The target, large ribosomal subunit protein uL10: MSKAIIAKKEKLVDDFAAELKEAKAILVIDYLGLTVEEVTNLRKDLRDANVKMKVIKNTYLKRAAEKAGIEGLEDTFVGPTAVVYTADAEDITEPARIVSKYEDDIDALSIKGGMLEGKVASQEEIKKLAAIPGREGLLSMLVSVLQAPVRNFAYAVKAVADSKDE

The starting design, a 66-residue minibinder: PSPRQRRENRELRRALRELEARYRESRAAARIIERTGGASRAARESTRERIAEYKILIIFLKYILQ

Co-folded model of the target and the binder:
């Protein structure tokens, strides 16, 4: 392998690592089986929202993630992989909204995982981000969530009581 | 930020503190449930779902309040 080829691939990895380090939201998706029209529409919607989508070999993606200090996404770097990401703070919910819309309608598209503000997020968590309303609805949503009974604690107390009866 | 936005941010910061407390409590409860095996499948799923909801709301709130 020539030095020029090695240097070019290292630059690609370094450039992508720099983008990932600055990203506020990163989604890893499986896009295998999308039609050309579906991919084109997805890329257009992402572009209109100032969100980038990059298809990259998993080998280079793994190296870029390591250089960016991203941990916890390694299991998602399997099979045909695309990365959807943005550094725009105002758009942290937009990648999730756009991809979730397509995922709901297209069986072939799936969110494998992501990272939001430096924290690893599952498909389930990313779908919940997509559902968060704007600021006006957010306070109402939070009041509802916070006024719900503390049932999680009740489950824990019951679990301890049940274990003592074993 | 406007006077309205400052009021909203104060309310959102209060909500964030309460949500963080709820998140900690829910995670502690989940660890007890896992250790003992005493909860139904539905209860474990409900706990996991609520933890996921708290986590993402905390992330989003910190993002908009920074």

The site centered on a nonpolar helical surface of the target, formed by Leu138, Leu139, Met141, Leu142, Val145 and Leu146. Beside it lay the loop residues Ile92 and Ile132, and charged residues including Glu125, Lys128 and Arg135. The binder's first helix ran from target Arg135 to Leu146, while its second reached across to Glu125 and the loop around Ile92. Throughout, residues numbered up to 66 are the binder's, and higher numbers are the target's.

All structures and binding effects described here were computed rather than measured. Each step mutated the best design so far, called the working design, and was compared with it.

## Step 1: Arg22Ala

Arg22, on the binder's first helix, lay against target Leu146 and hydrogen-bonded to its backbone. With Arg22Ala, predicted binding stayed about level. Alanine gave up both contacts and touched target Pro149 instead, which suggested that the hydrogen bond contributed little overall. Arg22 was retained.

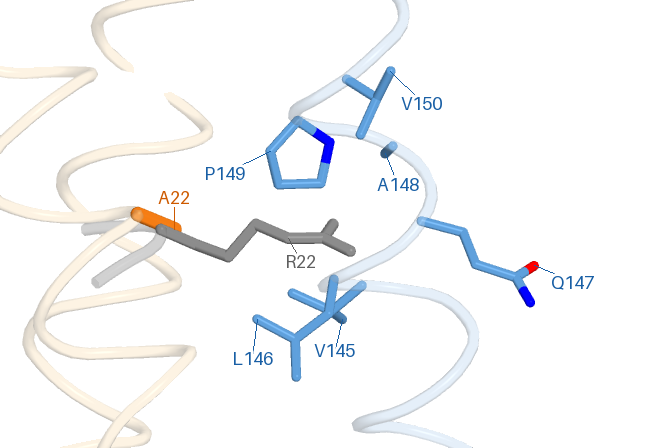
Arg22Ala near target Leu146 and Pro149, with the old side chain in gray, the new one in orange and target residues in blue. These views use one predicted model apiece and draw its polar contacts as dashes; a bond that most other predictions lack is treated as absent in the text.

## Step 2: Phe60Tyr

Phe60, on the second helix, sat among target Ile92, Thr93, Ile132 and Leu138. Relative to the working design, Phe60Tyr was predicted to favor complex formation strongly.

Tyrosine kept the same neighbors. Elsewhere, binder Arg22 gained contact with target Val150, and Arg50 formed a hydrogen bond to target Asn152. Tyrosine preserves the aromatic ring and adds a hydroxyl, which may have suited a pocket bordered by polar groups, although the local contacts did not explain so large a gain. Tyr60 was carried forward.

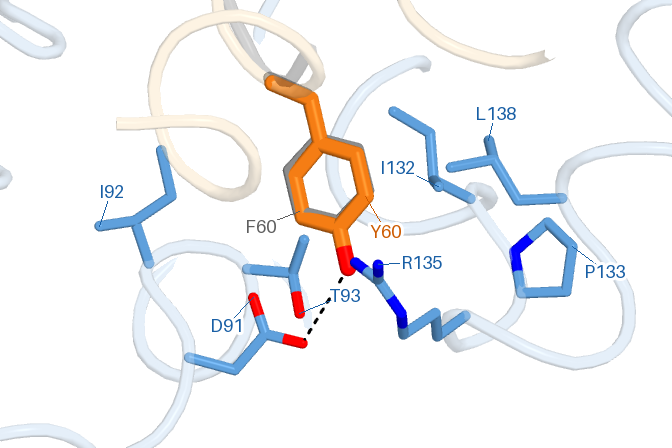
Phe60Tyr among target Asp91, Ile92, Thr93, Ile132 and Leu138.

## Step 3: Glu25His and Ser26Asp

On the first helix, Glu25 grazed target Asn152, and Ser26 hydrogen-bonded to it. Predicted affinity after Glu25His and Ser26Asp was essentially unchanged. His25 met target Phe153, Asp26 had no stable partner, and binder Arg22, Ala29 and Ile32 lost contacts with target Val150, Asn152 and Ala156, respectively. Either these contacts mattered little or the new one offset them. Neither mutation was kept.

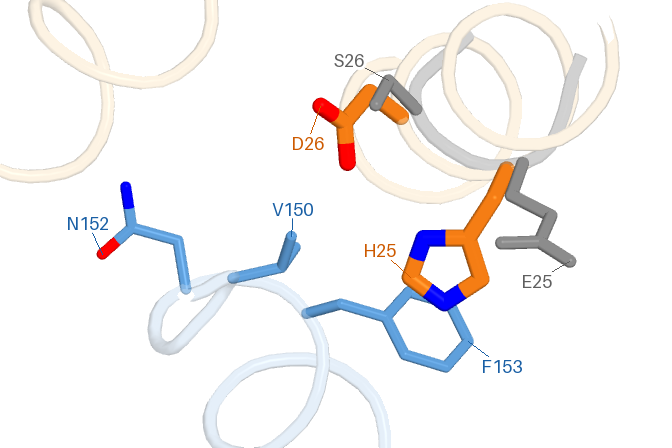
Glu25His and Ser26Asp beside target Val150, Asn152 and Phe153.

## Step 4: Glu53Thr

Glu53, on the second helix, rested against target Lys128. With Glu53Thr, the direction of computed binding was upward.

Threonine hydrogen-bonded to Lys128 and touched target Val145. Binder Tyr60 also gained contact with target Leu129, and Tyr63 with Glu90 and Asp91. A short side chain bearing both a hydroxyl and a methyl group plausibly fitted this boundary between charged and nonpolar surface better than glutamate did. Thr53 joined the working design.

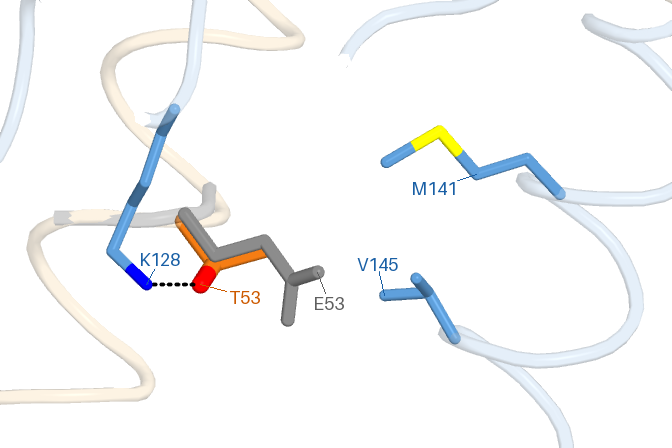
Glu53Thr with target Lys128, Met141 and Val145.

## Step 5: Ile56Lys

Ile56, on the second helix, nestled against target Glu125, Lys128 and Leu129. Ile56Lys left the binder's predicted hold on the target far looser. The variant could not be placed reliably, so its contacts were unknown. Isoleucine had probably covered Leu129 and the carbon stems of its charged neighbors, where a lysine would pay a high price for shedding water. Ile56 stayed.

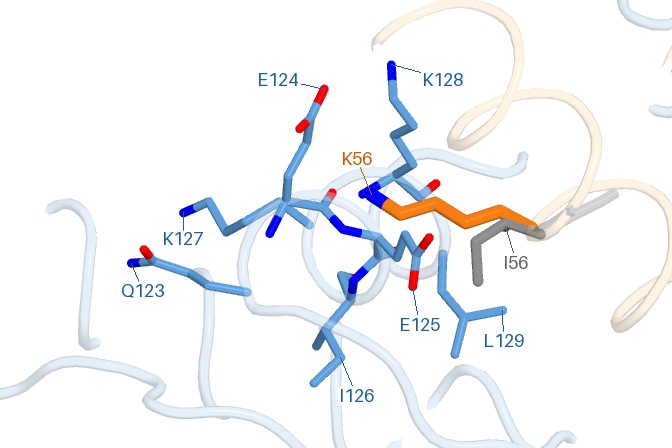
Ile56Lys, laid onto the earlier design's pose, near target Glu125, Lys128 and Leu129.

## Step 6: Ser26Asp and Arg50Leu

Ser26 and Arg50, one on each binder helix, both hydrogen-bonded to target Asn152. Together, Ser26Asp and Arg50Leu were expected to weaken the complex greatly.

Asp26 only brushed target Arg151, and Leu50 lay against Val150. Both bonds to Asn152 disappeared, as did those from binder Tyr63 to the backbone of target Ala89 and Glu90, despite some new contacts elsewhere. Because Ser26Asp had been tolerated in step 3, losing Arg50 was the likelier cause, but Arg50Leu was never tested alone. The pair was discarded.

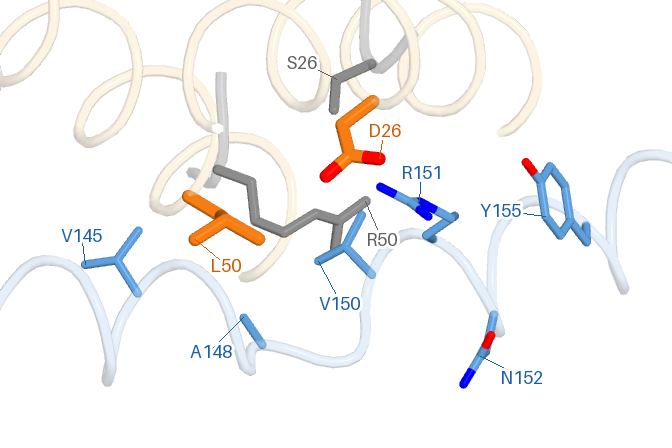
Ser26Asp and Arg50Leu near target Val150, Arg151 and Asn152.

## Step 7: Ile33Met

Ile33, late in the first helix, touched target Ala159. Given Ile33Met, modelled binding remained roughly level. The more flexible methionine found no lasting contact, so the packing against Ala159 was probably dispensable. The working design kept isoleucine.

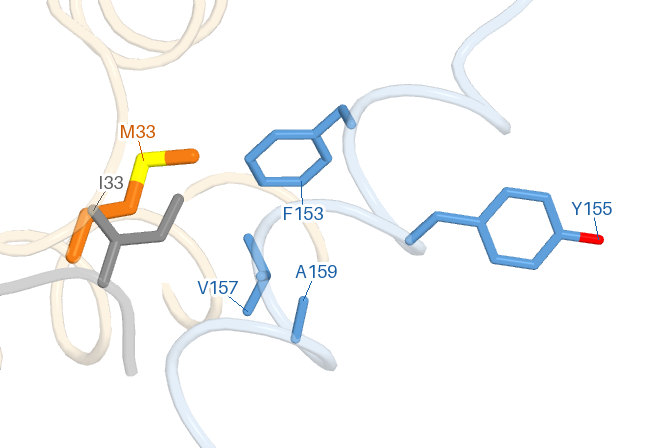
Ile33Met near target Phe153, Val157 and Ala159.

## Step 8: Glu11Lys and Ala29Gly

On the first helix, Glu11 just reached target Leu139, and Ala29 rested on target Asn152. In the prediction, Glu11Lys with Ala29Gly seemed to leave complex formation unaffected. Lys11 settled against Leu139, Gly29 skimmed target Val157, and binder Arg48 lost its salt bridge to target Glu124. Added packing may have balanced small losses, including glycine's usual cost to a helix. Neither mutation was adopted.

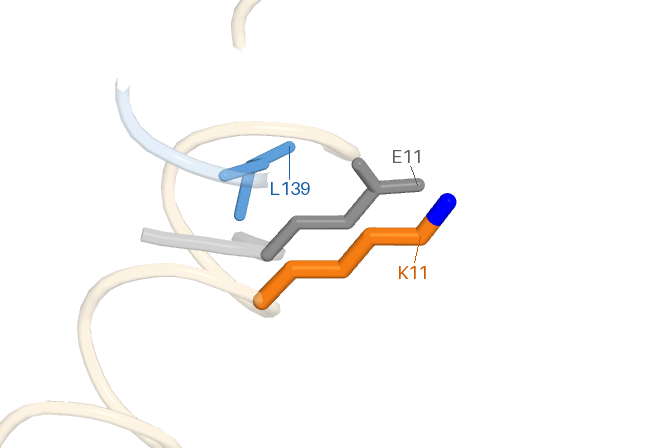
Glu11Lys beside target Leu139.

## Step 9: Glu25Gln and Ala29Thr

Binder Glu25 and Ala29 both met target Asn152, the former only lightly. After Glu25Gln and Ala29Thr, computed affinity was about the same. Both new side chains leaned on target Phe153, while binder Arg22 lost contact with Val150, and Tyr63 with the surface of Glu90. As in step 3, this region appeared to exchange partners without net benefit. The working design stood.

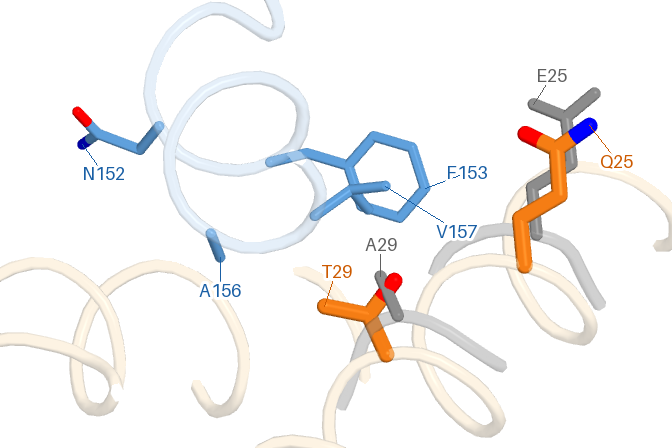
Glu25Gln and Ala29Thr near target Asn152, Phe153 and Ala156.

## Step 10: Glu18Phe

Glu18, on the first helix, lay against target Leu146. With Glu18Phe, predicted binding moved downward. Phenylalanine still touched Leu146, and packing was gained elsewhere, including binder Leu19 against target Leu142, so the contacts did not explain the decline. Possibly this position was exposed enough to prefer glutamate, whose stem can touch a leucine while its charge stays in water. Glu18 remained.

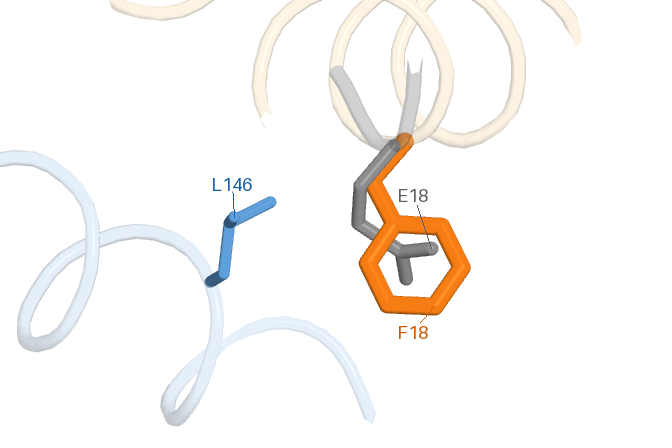
Glu18Phe beside target Leu146.

## Step 11: Ile56Glu

Binder Ile56 was again seated against target Glu125, Lys128 and Leu129. Ile56Glu made the modelled hold on the target much looser, and no dependable bound arrangement emerged. Since lysine had fared similarly, the sign of the charge could hardly be the whole explanation. Both results pointed to a need for nonpolar packing, and isoleucine was retained.

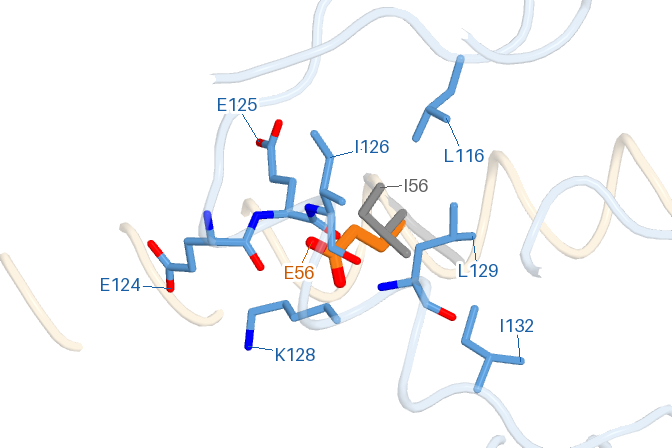
Ile56Glu, superimposed on the earlier design's pose, with target Glu125, Lys128, Leu129 and Ile132.

## Step 12: Lys55Arg

Lys55, on the second helix, lay along target Glu125, formed a salt bridge with it and hydrogen-bonded to the backbone of target Val120. Lys55Arg was expected to leave the complex about as stable as before. Arginine reproduced all these interactions, although contacts shifted around binder Ile56, Tyr60 and Tyr63. Either long, positive side chain apparently served, and Lys55 stayed.

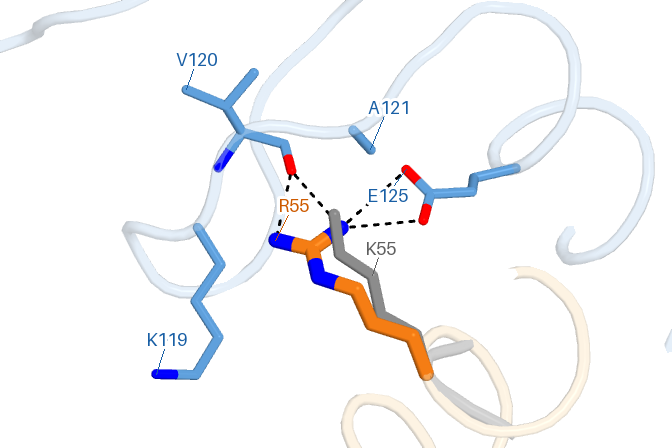
Lys55Arg with target Val120 and Glu125.

## Step 13: Ile33Leu

Binder Ile33 still touched target Ala159. With Ile33Leu, predicted binding held about steady. Leucine made only glancing contact with target Ala156, while binder Ala29 picked up Phe153. Together with the methionine result, this suggested that side-chain shape mattered little here. The mutation was not kept.

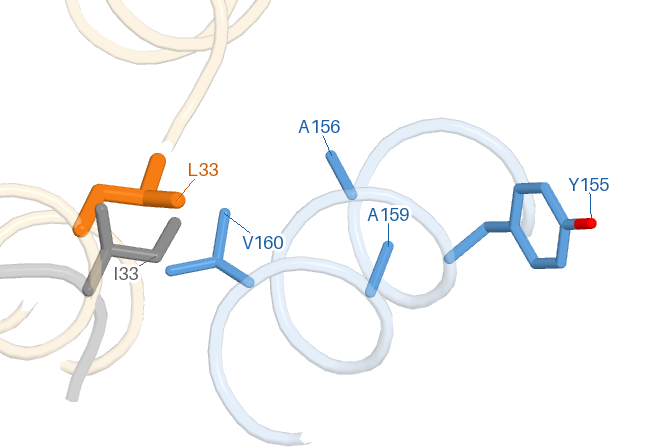
Ile33Leu near target Ala156 and Ala159.

## Step 14: Lys55Gly and Tyr63His

Binder Lys55 engaged target Val120 and Glu125. Tyr63, near the end of the second helix, touched target Glu90, Asp91, Ile92 and Glu117 and hydrogen-bonded to the backbone of Ala89 and Glu90. Relative to the working design, Lys55Gly with Tyr63His was predicted to disfavor complex formation strongly.

Gly55 lost the salt bridge and backbone bond and scarcely reached Glu125. His63 kept the bond to Ala89 and added one to Glu117, but let go of Glu90 and Asp91. Lost charge pairing, a more flexible helix and a smaller ring could all have contributed, and their shares could not be separated. Both mutations were dropped.

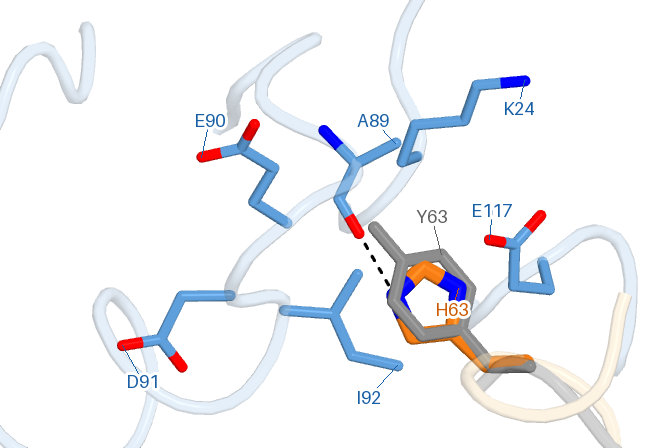
Tyr63His among target Ala89, Glu90, Asp91, Ile92 and Glu117.

## Step 15: Ala29Ile

Binder Ala29 sat against target Asn152. Modelled affinity after Ala29Ile was practically unchanged. Isoleucine reached target Ala156 as well as Asn152, while binder Tyr63 lost packing against Glu90 and Asp91. Position 29 seemed to accept extra bulk without rewarding it, and alanine remained.

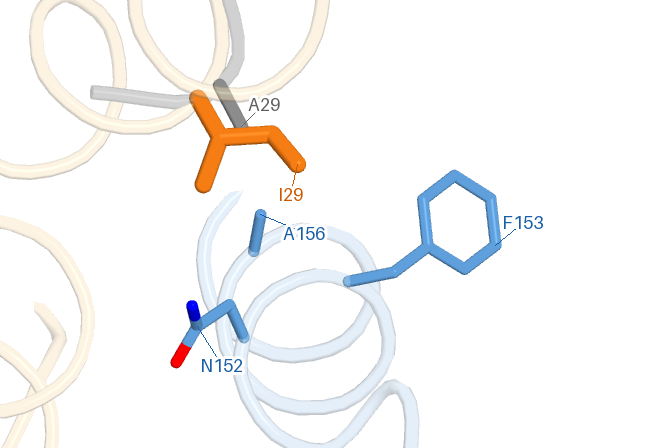
Ala29Ile near target Asn152, Phe153 and Ala156.

## Step 16: Leu12Asp

Leu12, on the first helix, fitted against target Leu138 and Leu139. With Leu12Asp, the direction of computed binding was sharply downward. The variant had no trustworthy placement on the target. A carboxylate facing two leucines would lose water and find no polar partner, which probably accounted for the result. Leu12 was retained.

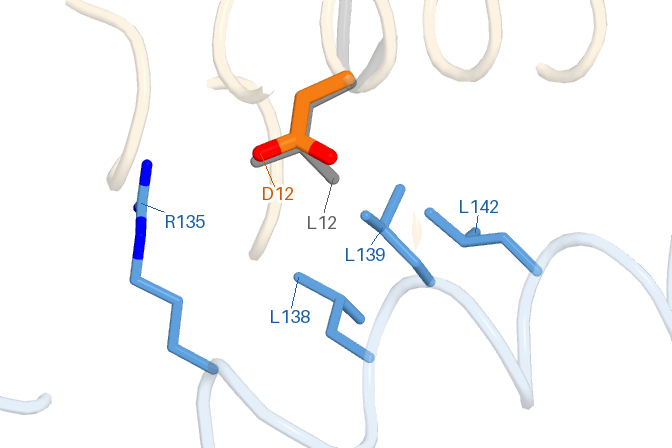
Leu12Asp, overlaid on the earlier design's pose, near target Arg135, Leu138, Leu139 and Leu142.

## Step 17: Glu49Asp and Ile64Val

On the second helix, Glu49 formed a salt bridge with target Lys128 while lying near the like charge of Glu124. Ile64 lightly touched target Arg135 and Leu138. Glu49Asp with Ile64Val left the predicted hold on the target tighter.

Both shorter side chains kept their predecessors' contacts. Elsewhere, binder Thr53 gained packing against Lys128, and Tyr60 both touched and hydrogen-bonded to target Asp91. Other contacts lapsed, including Thr53 with Val145 and the Arg48 salt bridge to Glu124. The trimming may have let the helix settle differently, but neither mutation could be credited alone. Both were carried forward.

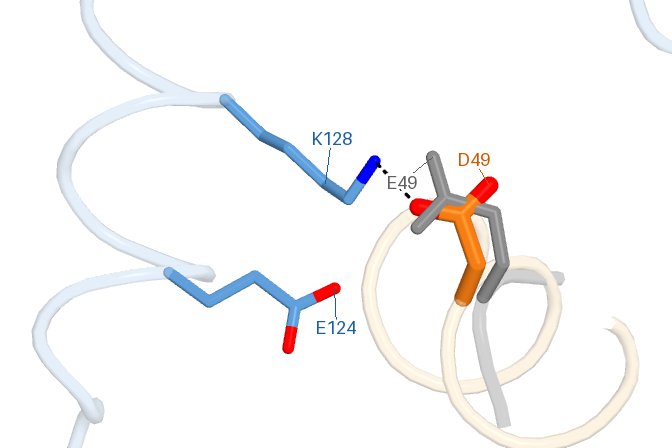
Glu49Asp with target Glu124 and Lys128.

## Step 18: Lys55Thr and Leu57Arg

Binder Lys55 bonded to target Val120 and Glu125, while Leu57 sat among target Ile132, Met141, Leu142 and Val145. Lys55Thr with Leu57Arg was expected to weaken the complex severely. No reliable binding geometry was obtained. Forcing arginine into a nonpolar patch was a plausible cause, but so was losing the lysine's salt bridge. Neither mutation was kept.

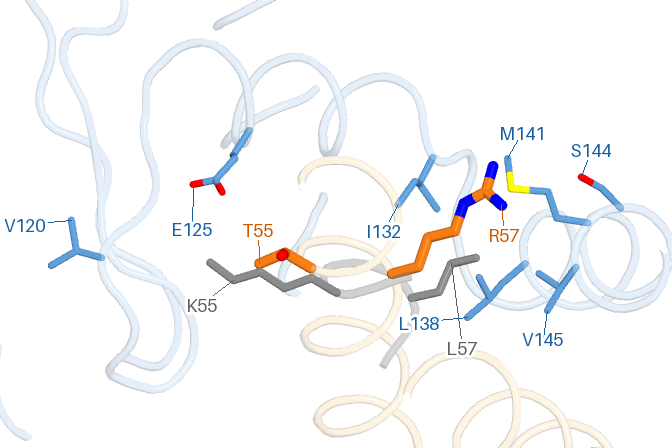
Lys55Thr and Leu57Arg with target Val120, Glu125, Ile132, Met141 and Val145.

## Step 19: Glu11Gln and Thr53Glu

Binder Glu11 grazed target Leu139, and Thr53 both touched and hydrogen-bonded to target Lys128. Given Glu11Gln and Thr53Glu, predicted binding dropped. Gln11 rested on Leu139. Glu53 still touched Lys128 but made no hydrogen bond, and binder Ala52 lost contact with that lysine. This agreed with the preference for threonine in step 4, though an effect of Gln11 could not be excluded. The pair was set aside.

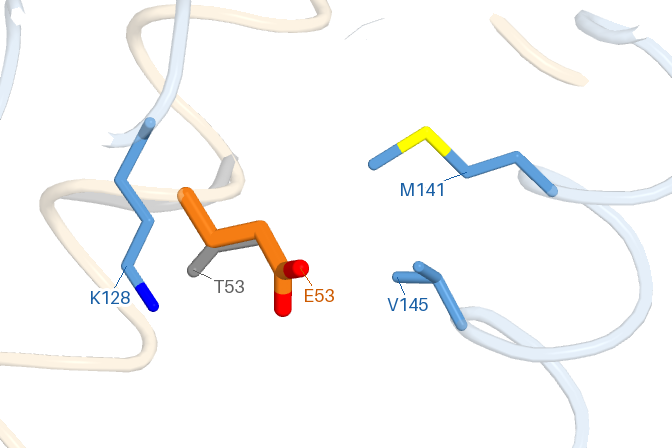
Thr53Glu with target Lys128, Met141 and Val145.

## The final design and what the predictions favored

The best design overall came from step 17. It carried Glu49Asp, Glu53Thr, Phe60Tyr and Ile64Val, and was predicted to bind far better than the starting design.

Its sequence: PSPRQRRENRELRRALRELEARYRESRAAARIIERTGGASRAARESTRDRIATYKILIIYLKYVLQ

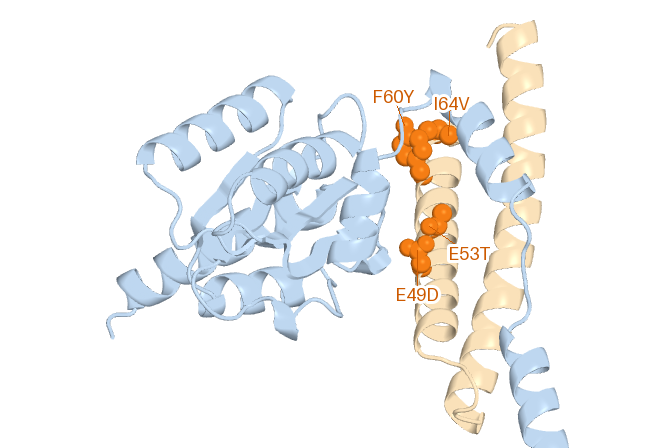
The whole final complex, with the target in pale blue, the binder in pale orange and the side chains that differ from the start as orange spheres.

The predictions favored a nonpolar center on the binder: Leu12 against target Leu138 and Leu139, Ile56 against Leu129, and probably Leu57 against Met141 and its neighbors. Where that surface met polar groups, they favored side chains able both to pack and to hydrogen-bond, above all Tyr60 near target Asp91 and Ile92, and also Thr53 at Lys128. The shorter Asp49 and Val64 were favored as a pair.

Around this center, lysine or arginine at binder position 55 suited target Glu125. Paired mutations suggested, less firmly, keeping Arg50 and Tyr63. Binder positions 22, 25, 29 and 33 tolerated the changes tried without predicted gain. The predictions argued against charge at positions 12 and 56, and probably 57, against phenylalanine at 18, and against assuming that an added contact means tighter binding.